Client: A phenylalanine sits amid the hydrophobic side chains of this site, with charged residues around the rim. The target is a metallopeptidase family protein from Eubacteriales, and a 63-residue minibinder meets it with two helices.

Target sequence: MMPDIDTFTAWTDEACERLPEIFFRDLNLGVVVSEDLKISPDAIDDDLFILGQYERSAMGKAIYIYYGSFMKMYSDYTDNEIKDMIYHVLKHEFTHHMEGLANFRDLEVEDEIQLARYKEMKKNDHK

Starting binder: KKKFGGSSSEENEELLEEISTLKNYLEALFEAQDDDPDDEELNKKIIETAEEIYKKIDKIRSQ

The predicted pose of the binder on its target:
Amino acid sequence: MMPDIDTFTAWTDEACERLPEIFFRDLNLGVVVSEDLKISPDAIDDDLFILGQYERSAMGKAIYIYYGSFMKMYSDYTDNEIKDMIYHVLKHEFTHHMEGLANFRDLEVEDEIQLARYKEMKKNDHK
Amino acid sequence: KKKFGGSSSEENEELLEEISTLKNYLEALFEAQDDDPDDEELNKKIIETAEEIYKKIDKIRSQ
């Protein structure tokens, strides 16, 4: 059953309540649910979706959770499976936040490695 | 590994390395938590590890 965005936002708020309060230090814009479907600019077949994203800007620091991307990827999943994925994505984005506060780039390198694996898989698929 | 005067930069490099190690440990704890979300000792360790990371960030910021 596919949740509407208000329900999805409530689930995201519940997931945030499970996280230690210290994770939210200096996250002045907080966690923002966007209705957007966000396709990665690195997608080869428009099948690489951005579920969450940590951003630093002149306005501050925010974590975006993309409802449209979740619905595109997980529409056949149960409510609990979607809730679990929200929590997983949030935990990942908070490690980006910590990395940014420490001015450390190791996690960004890991994201690049995962992207390279995706691209290699697509090369093999198109052989 | 040499020690020189003006050790604030070297101390920060050591703190950043410690933060990297703790961050990697935290991610392993997250993976374990996904498999066993009701493990209270695991959840406690996650909080403690995060607190340690932020303590070291605070020390870098104070320098």

Consultant: Every structure and every effect on binding here is a computed prediction, not a measurement. Each variant is built on and compared with the best design so far, the reference.

Client: What does E27->I/I53->A/D58->E do? Binder E27 rests on target T95, I53 on target M98, and D58 forms a salt bridge with target R25.

Consultant: It ranks about the same, so the reference stays. I27 only grazes target T95 and L107, while A53 and E58 keep their predecessors' contacts, which may explain the tolerance.

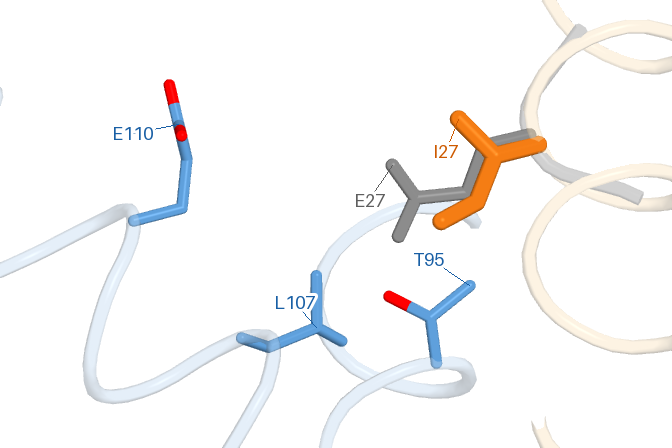
E27->I near target T95, L107 and E110, with the old side chain gray, the new one orange and target residues blue. Each close-up shows one of several predicted models, with close polar atoms joined by dashes; the discussion ignores those that don't recur across predictions.

Client: And D34->S/A50->L? Binder D34 hydrogen-bonds to target H88 and pairs with target K91, while A50 touches target F23.

Consultant: Predicted binding is weaker. L50 reaches target P20, I22 and F23, but S34 merely brushes K91. Losing the charge pair may cost more than the leucine adds, or the leucine may crowd the interface.

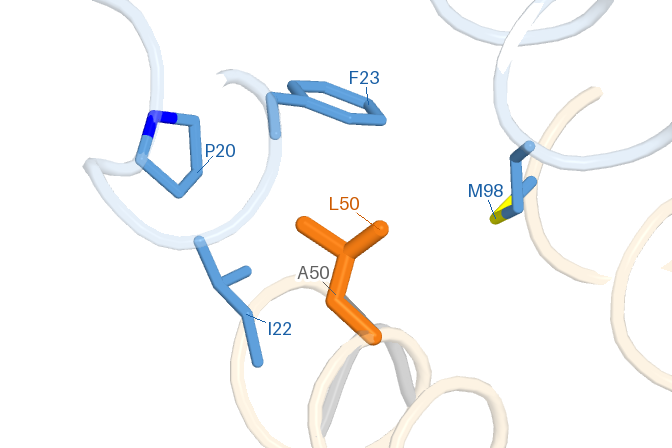
A50->L among target P20, I22, F23 and M98, with the old binder laid onto the new pose.

Client: What about L26->Y/F30->W/Y54->N? Binder L26 touches target M98, and F30 lies against target F23, K91 and T95. Y54 covers target I22, F23, R25, M98 and L101, and hydrogen-bonds to F23's backbone.

Consultant: It ranks far worse, with no reliable placement of the binder. Enlarging two central side chains while shrinking another probably spoils the fit.

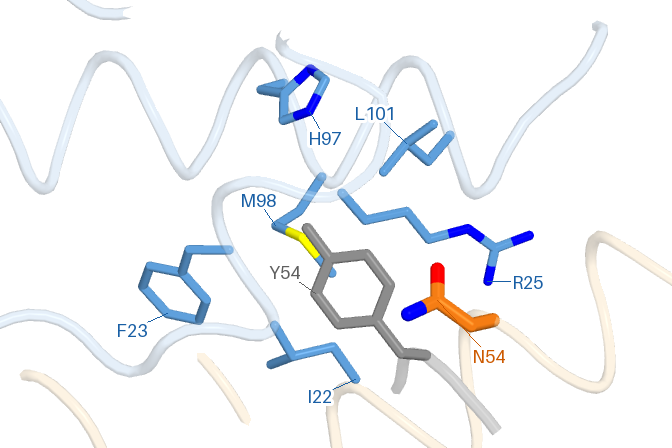
Y54->N beside target I22, F23, R25, M98 and L101.

Client: How does L16->M/F30->V/A50->P fare? Binder L16 contacts target A102, and F30 and A50 both meet target F23.

Consultant: It is computed to be strongly unfavorable, and the complex is uncertain. Valine offers less surface than phenylalanine, and proline may disrupt the second helix.

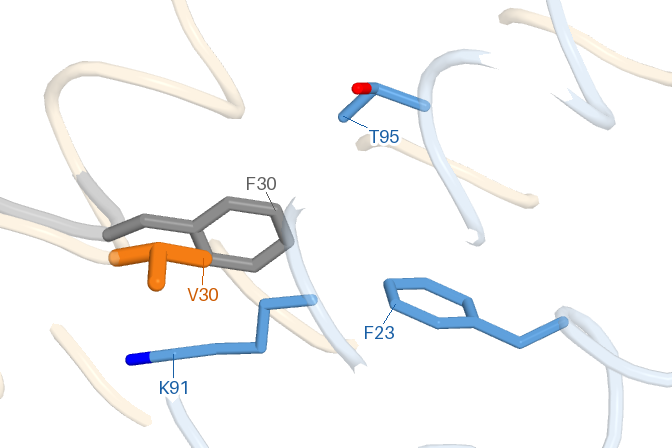
F30->V by target F23, K91 and T95, with the variant laid onto the reference pose.

Client: Consider E27->S/E51->F/I57->Y. Binder E27 touches target T95, E51 target I22, and I57 target L101 and A102.

Consultant: Predicted binding is much weaker. The new aromatic rings may be too bulky, but without a dependable pose, contacts cannot settle that.

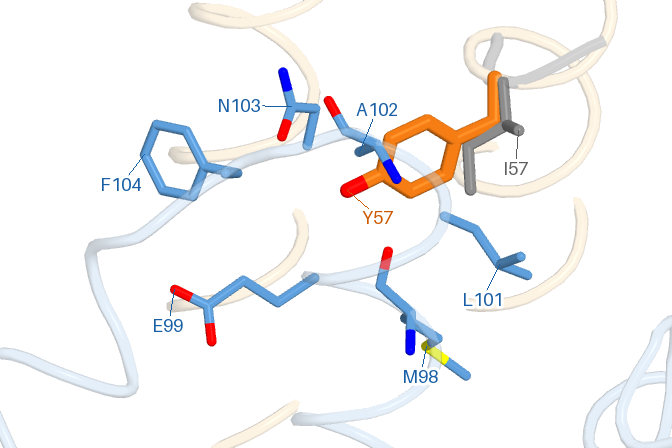
I57->Y near target M98, L101 and A102, superposed on the reference pose.

Client: What happens with F30->R/Y54->Q, replacing both binder rings that meet target F23?

Consultant: It is expected to reduce affinity sharply, and no convincing arrangement emerges. Flexible polar side chains probably cover this hydrophobic patch poorly.

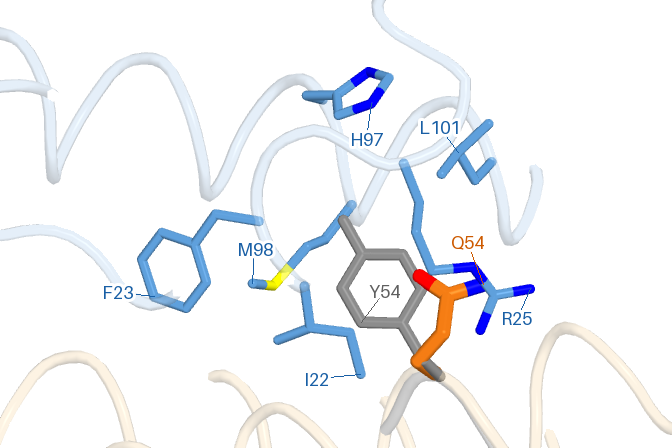
Y54->Q near target I22, F23, M98 and L101, superposed on the reference pose.

Client: And L16->A/Q33->A/R61->K? Binder L16 touches target A102, and Q33 hydrogen-bonds to target Y87 and K91. R61 pairs with target D26, close to the target's positive R25.

Consultant: It ranks worse. K61 keeps the salt bridge, but A16 hardly reaches target A102 and A33 has no lasting contact. The alanines are plausible causes, though neither is isolated.

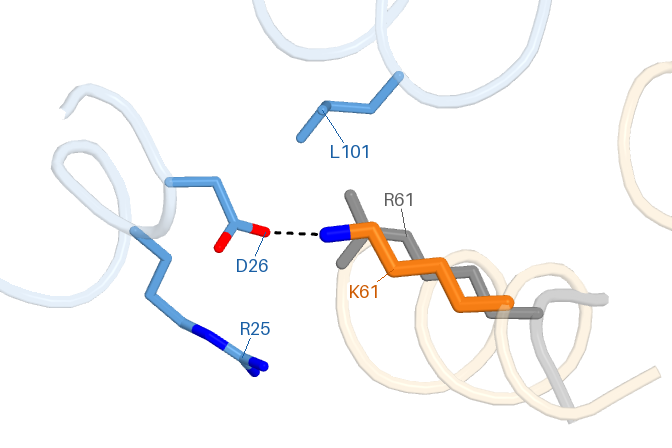
R61->K beside target R25, D26 and L101.

Client: What about L16->Q/Y54->F? Binder L16 sits on target A102, while Y54 spans the hydrophobic patch and bonds to target F23's backbone.

Consultant: It is predicted to improve binding and becomes the reference. Q16 hydrogen-bonds to target A102's backbone and leans on target F104. F54 loses its F23 contacts but retains target I22, R25, M98 and L101. The hydroxyl therefore seems dispensable, and glutamine's amide offers a bond that leucine cannot, though either edit could supply the gain.

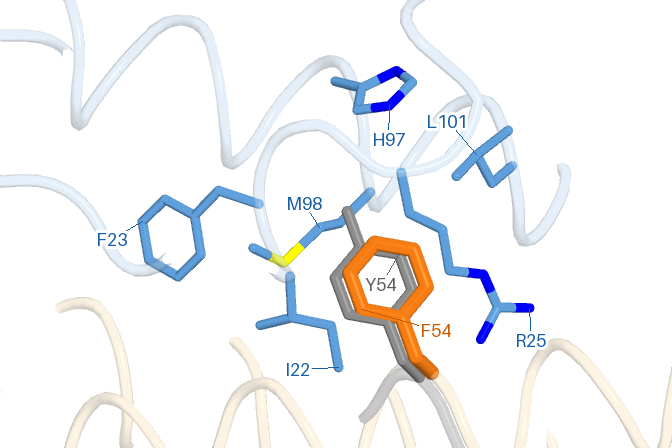
Y54->F among target I22, F23, R25, M98 and L101.

Client: How does Q33->M/F54->Y/D58->F compare? Binder Q33 bonds to target Y87 and K91, F54 covers the patch, and D58 pairs with target R25.

Consultant: It ranks far worse, with no trustworthy pose. Tyrosine at 54 is accommodated in the starting design, so suspicion falls more on removing polar partners at 33 and 58.

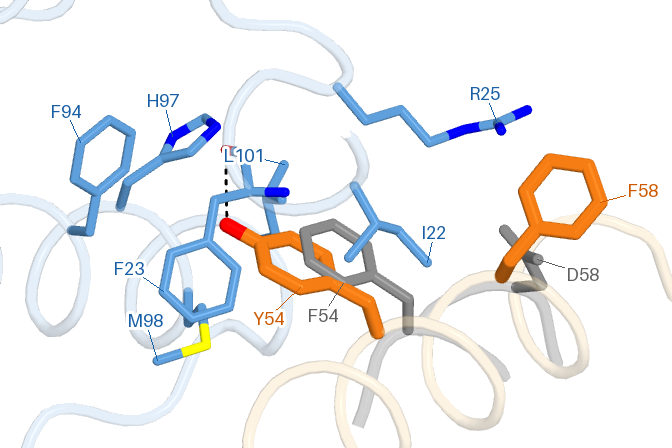
F54->Y/D58->F near target I22, F23, R25, M98 and L101.

Client: Take E27->Y/A50->V/R61->L. Those binder residues meet target T95, F23 and D26, respectively.

Consultant: Predicted binding is far weaker. Y27 stays on target T95, V50 touches target I22, F23 and M98, and binder K23 gains a salt bridge to target E99. However, L61 loses touch with the target. The missing D26 pairing or added bulk at 50 may outweigh the new contacts.

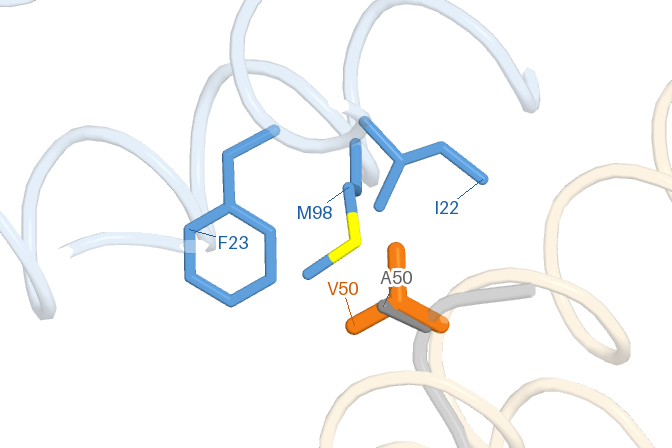
A50->V against target I22, F23 and M98.

Client: What of E11->L/N12->I/E31->D? None of these binder residues contacts the target consistently.

Consultant: It is computed to be favorable and becomes the reference. The replacements make no steady contact either, so contacts do not explain the gain.

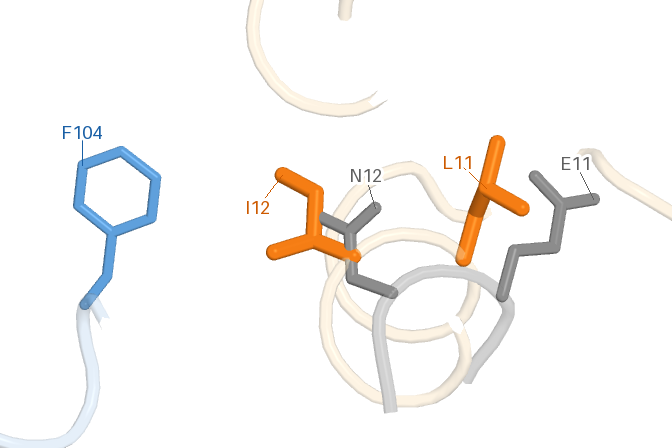
E11->L/N12->I shown with target F104.

Client: And I19->V/Q33->E? Binder I19 rests on target A102, and Q33 here hydrogen-bonds to target K91.

Consultant: It is predicted to impair binding severely, leaving the placement unresolved. Valine trims a hydrophobic contact. Glutamate could pair with lysine but lacks glutamine's hydrogen-bond donor. Either change might matter.

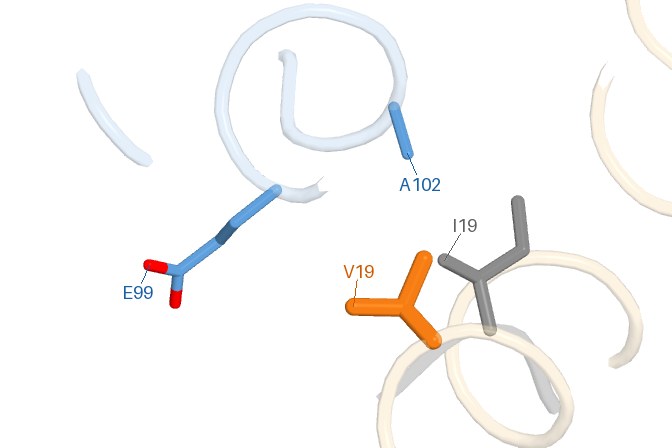
I19->V near target E99 and A102, superposed on the reference pose.

Client: What does K1->N/F4->Y/E27->R do? Binder K1 and F4 are loop residues without stable target contacts. E27 touches and hydrogen-bonds to target T95.

Consultant: It is expected to enhance affinity and is carried forward as the reference. R27 keeps the T95 contacts and adds a salt bridge to target E108. Binder K23 now pairs with target E99 and D106, and binder I60 replaces I57 on target A102. Positive charge probably suits this acidic edge, although the loop edits may contribute.

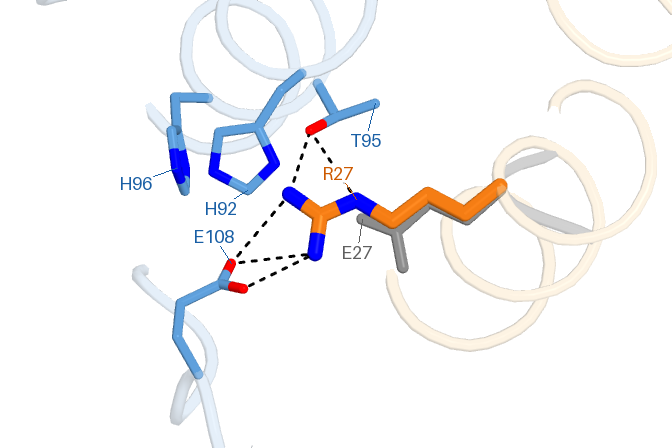
E27->R among target H92, T95, H96 and E108.

Client: How does I19->V/Q33->E fare on this reference? Binder I19 now touches target A102 and F104, and Q33 bonds to target Y87 and K91.

Consultant: It again ranks far worse, without a credible pose. The added salt bridges apparently cannot compensate.

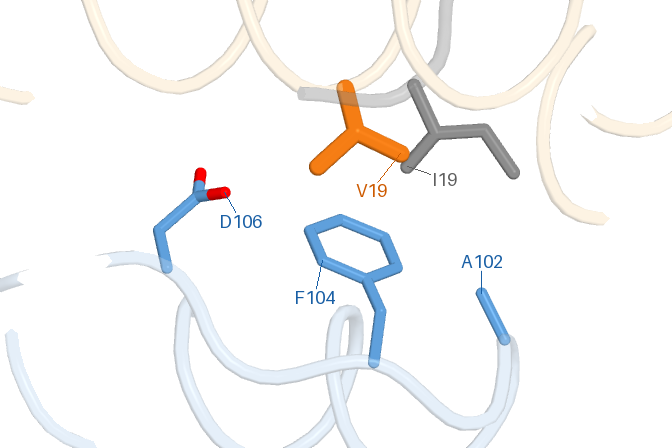
I19->V near target A102, F104 and D106, superposed on the reference pose.

Client: And S9->L/A32->I/Q33->E? Of these binder residues, only Q33 steadily engages the target, at Y87 and K91.

Consultant: It is computed to be strongly unfavorable, with the binder's position uncertain. Every variant containing Q33->E fares this way, which suggests the neutral amide matters, though that edit never appears alone.

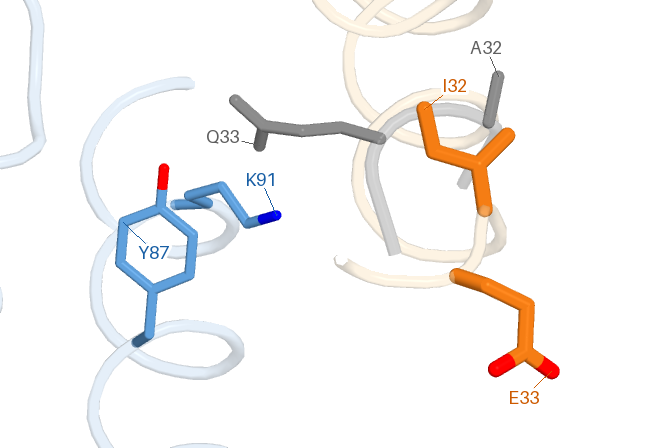
A32->I/Q33->E near target Y87 and K91, superposed on the reference pose.

Client: Consider L26->A/I57->L/R61->E. Binder L26 touches target M98, I57 touches target L101, and R61 pairs with target D26.

Consultant: Predicted binding is much weaker, and no reliable complex forms in the prediction. Alanine may leave a gap over M98, while glutamate may repel D26.

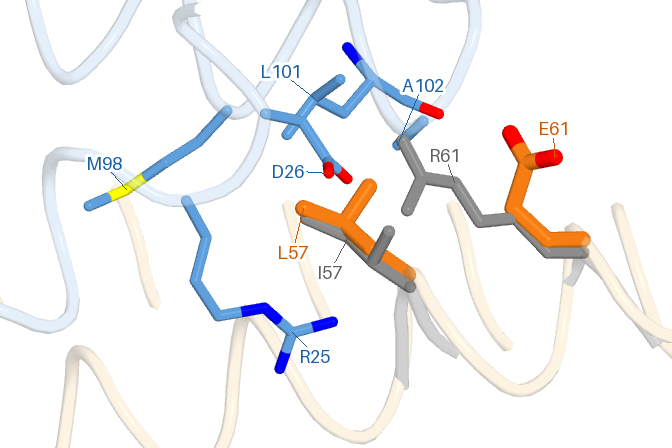
I57->L/R61->E near target R25, D26, L101 and A102, superposed on the reference pose.

Client: What about A50->V/R61->K? Binder A50 sits against target F23, and R61 bridges to target D26.

Consultant: It ranks far worse. Yet K61 keeps the bridge, V50 touches target I22 and F23, and binder I57 regains target A102, so contacts do not explain the drop. Valine's branching and lower helix propensity may matter, but lysine cannot be excluded.

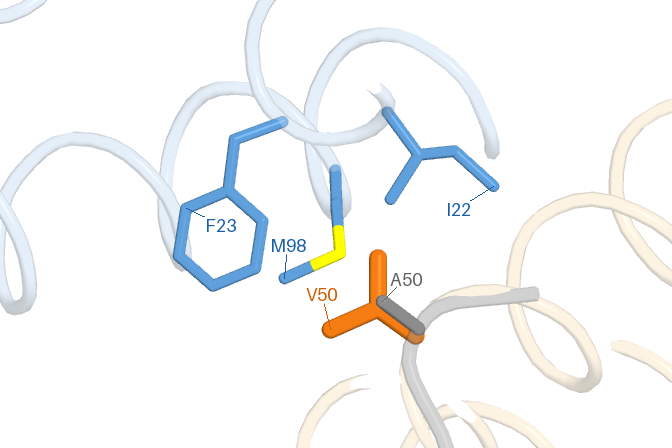
A50->V beside target I22, F23 and M98.

Client: And Q16->L/F30->D/E51->F? Binder Q16 bonds to the backbone of target A102 and N103 and touches F104. Binder F30 lies on target F23 and K91, and E51 on target I22.

Consultant: It is expected to reduce affinity greatly, and the binder shifts. L16 keeps only target F104, F51 stays on target I22, and D30 bonds to target H88 and K91. The first helix gains some packing, but binder S20 and K23 lose target D106. Removing the ring from target F23 may encourage the shift.

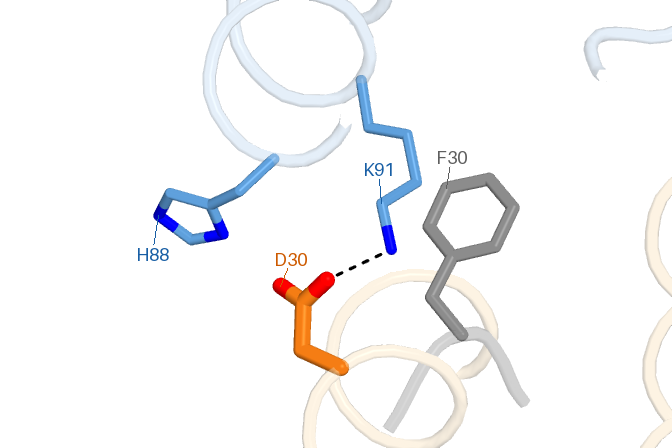
F30->D near target H88 and K91, with the old binder laid onto the new pose.

Client: Which design ranks best overall?

Consultant: The one carrying K1->N/F4->Y/E11->L/N12->I/L16->Q/E27->R/E31->D/Y54->F. It ranks far better than the start, with a confidently predicted interface.

Final binder: NKKYGGSSSELIEELQEEISTLKNYLRALFDAQDDDPDDEELNKKIIETAEEIFKKIDKIRSQ

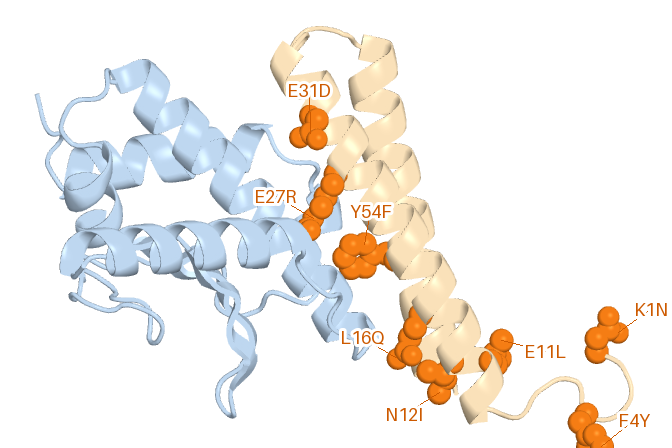
The final complex, with the target pale blue, the binder pale orange and side chains that differ from the start as orange spheres.

Client: So what does this target want from a binder?

Consultant: The predictions favor a hydrophobic center, with binder F30 and a small A50 against target F23, and F54 over target I22, M98 and L101. Aliphatic side chains at binder 19, 26, 53, 57 and 60 extend that cover toward target A102 and F104.

Around it, they favor matched polar partners: binder Q16 for the target backbone at A102 and N103, and Q33 and D34 for target Y87, H88 and K91. Positive binder K23 and R27 face target E99, D106 and E108, while an acid at 58 and arginine at 61 meet target R25 and D26.

They disfavor variants that replace binder F30, enlarge A50, remove the ring at 54, or give up Q33 or R61. Because the edits come in groups, each of these preferences remains an inference.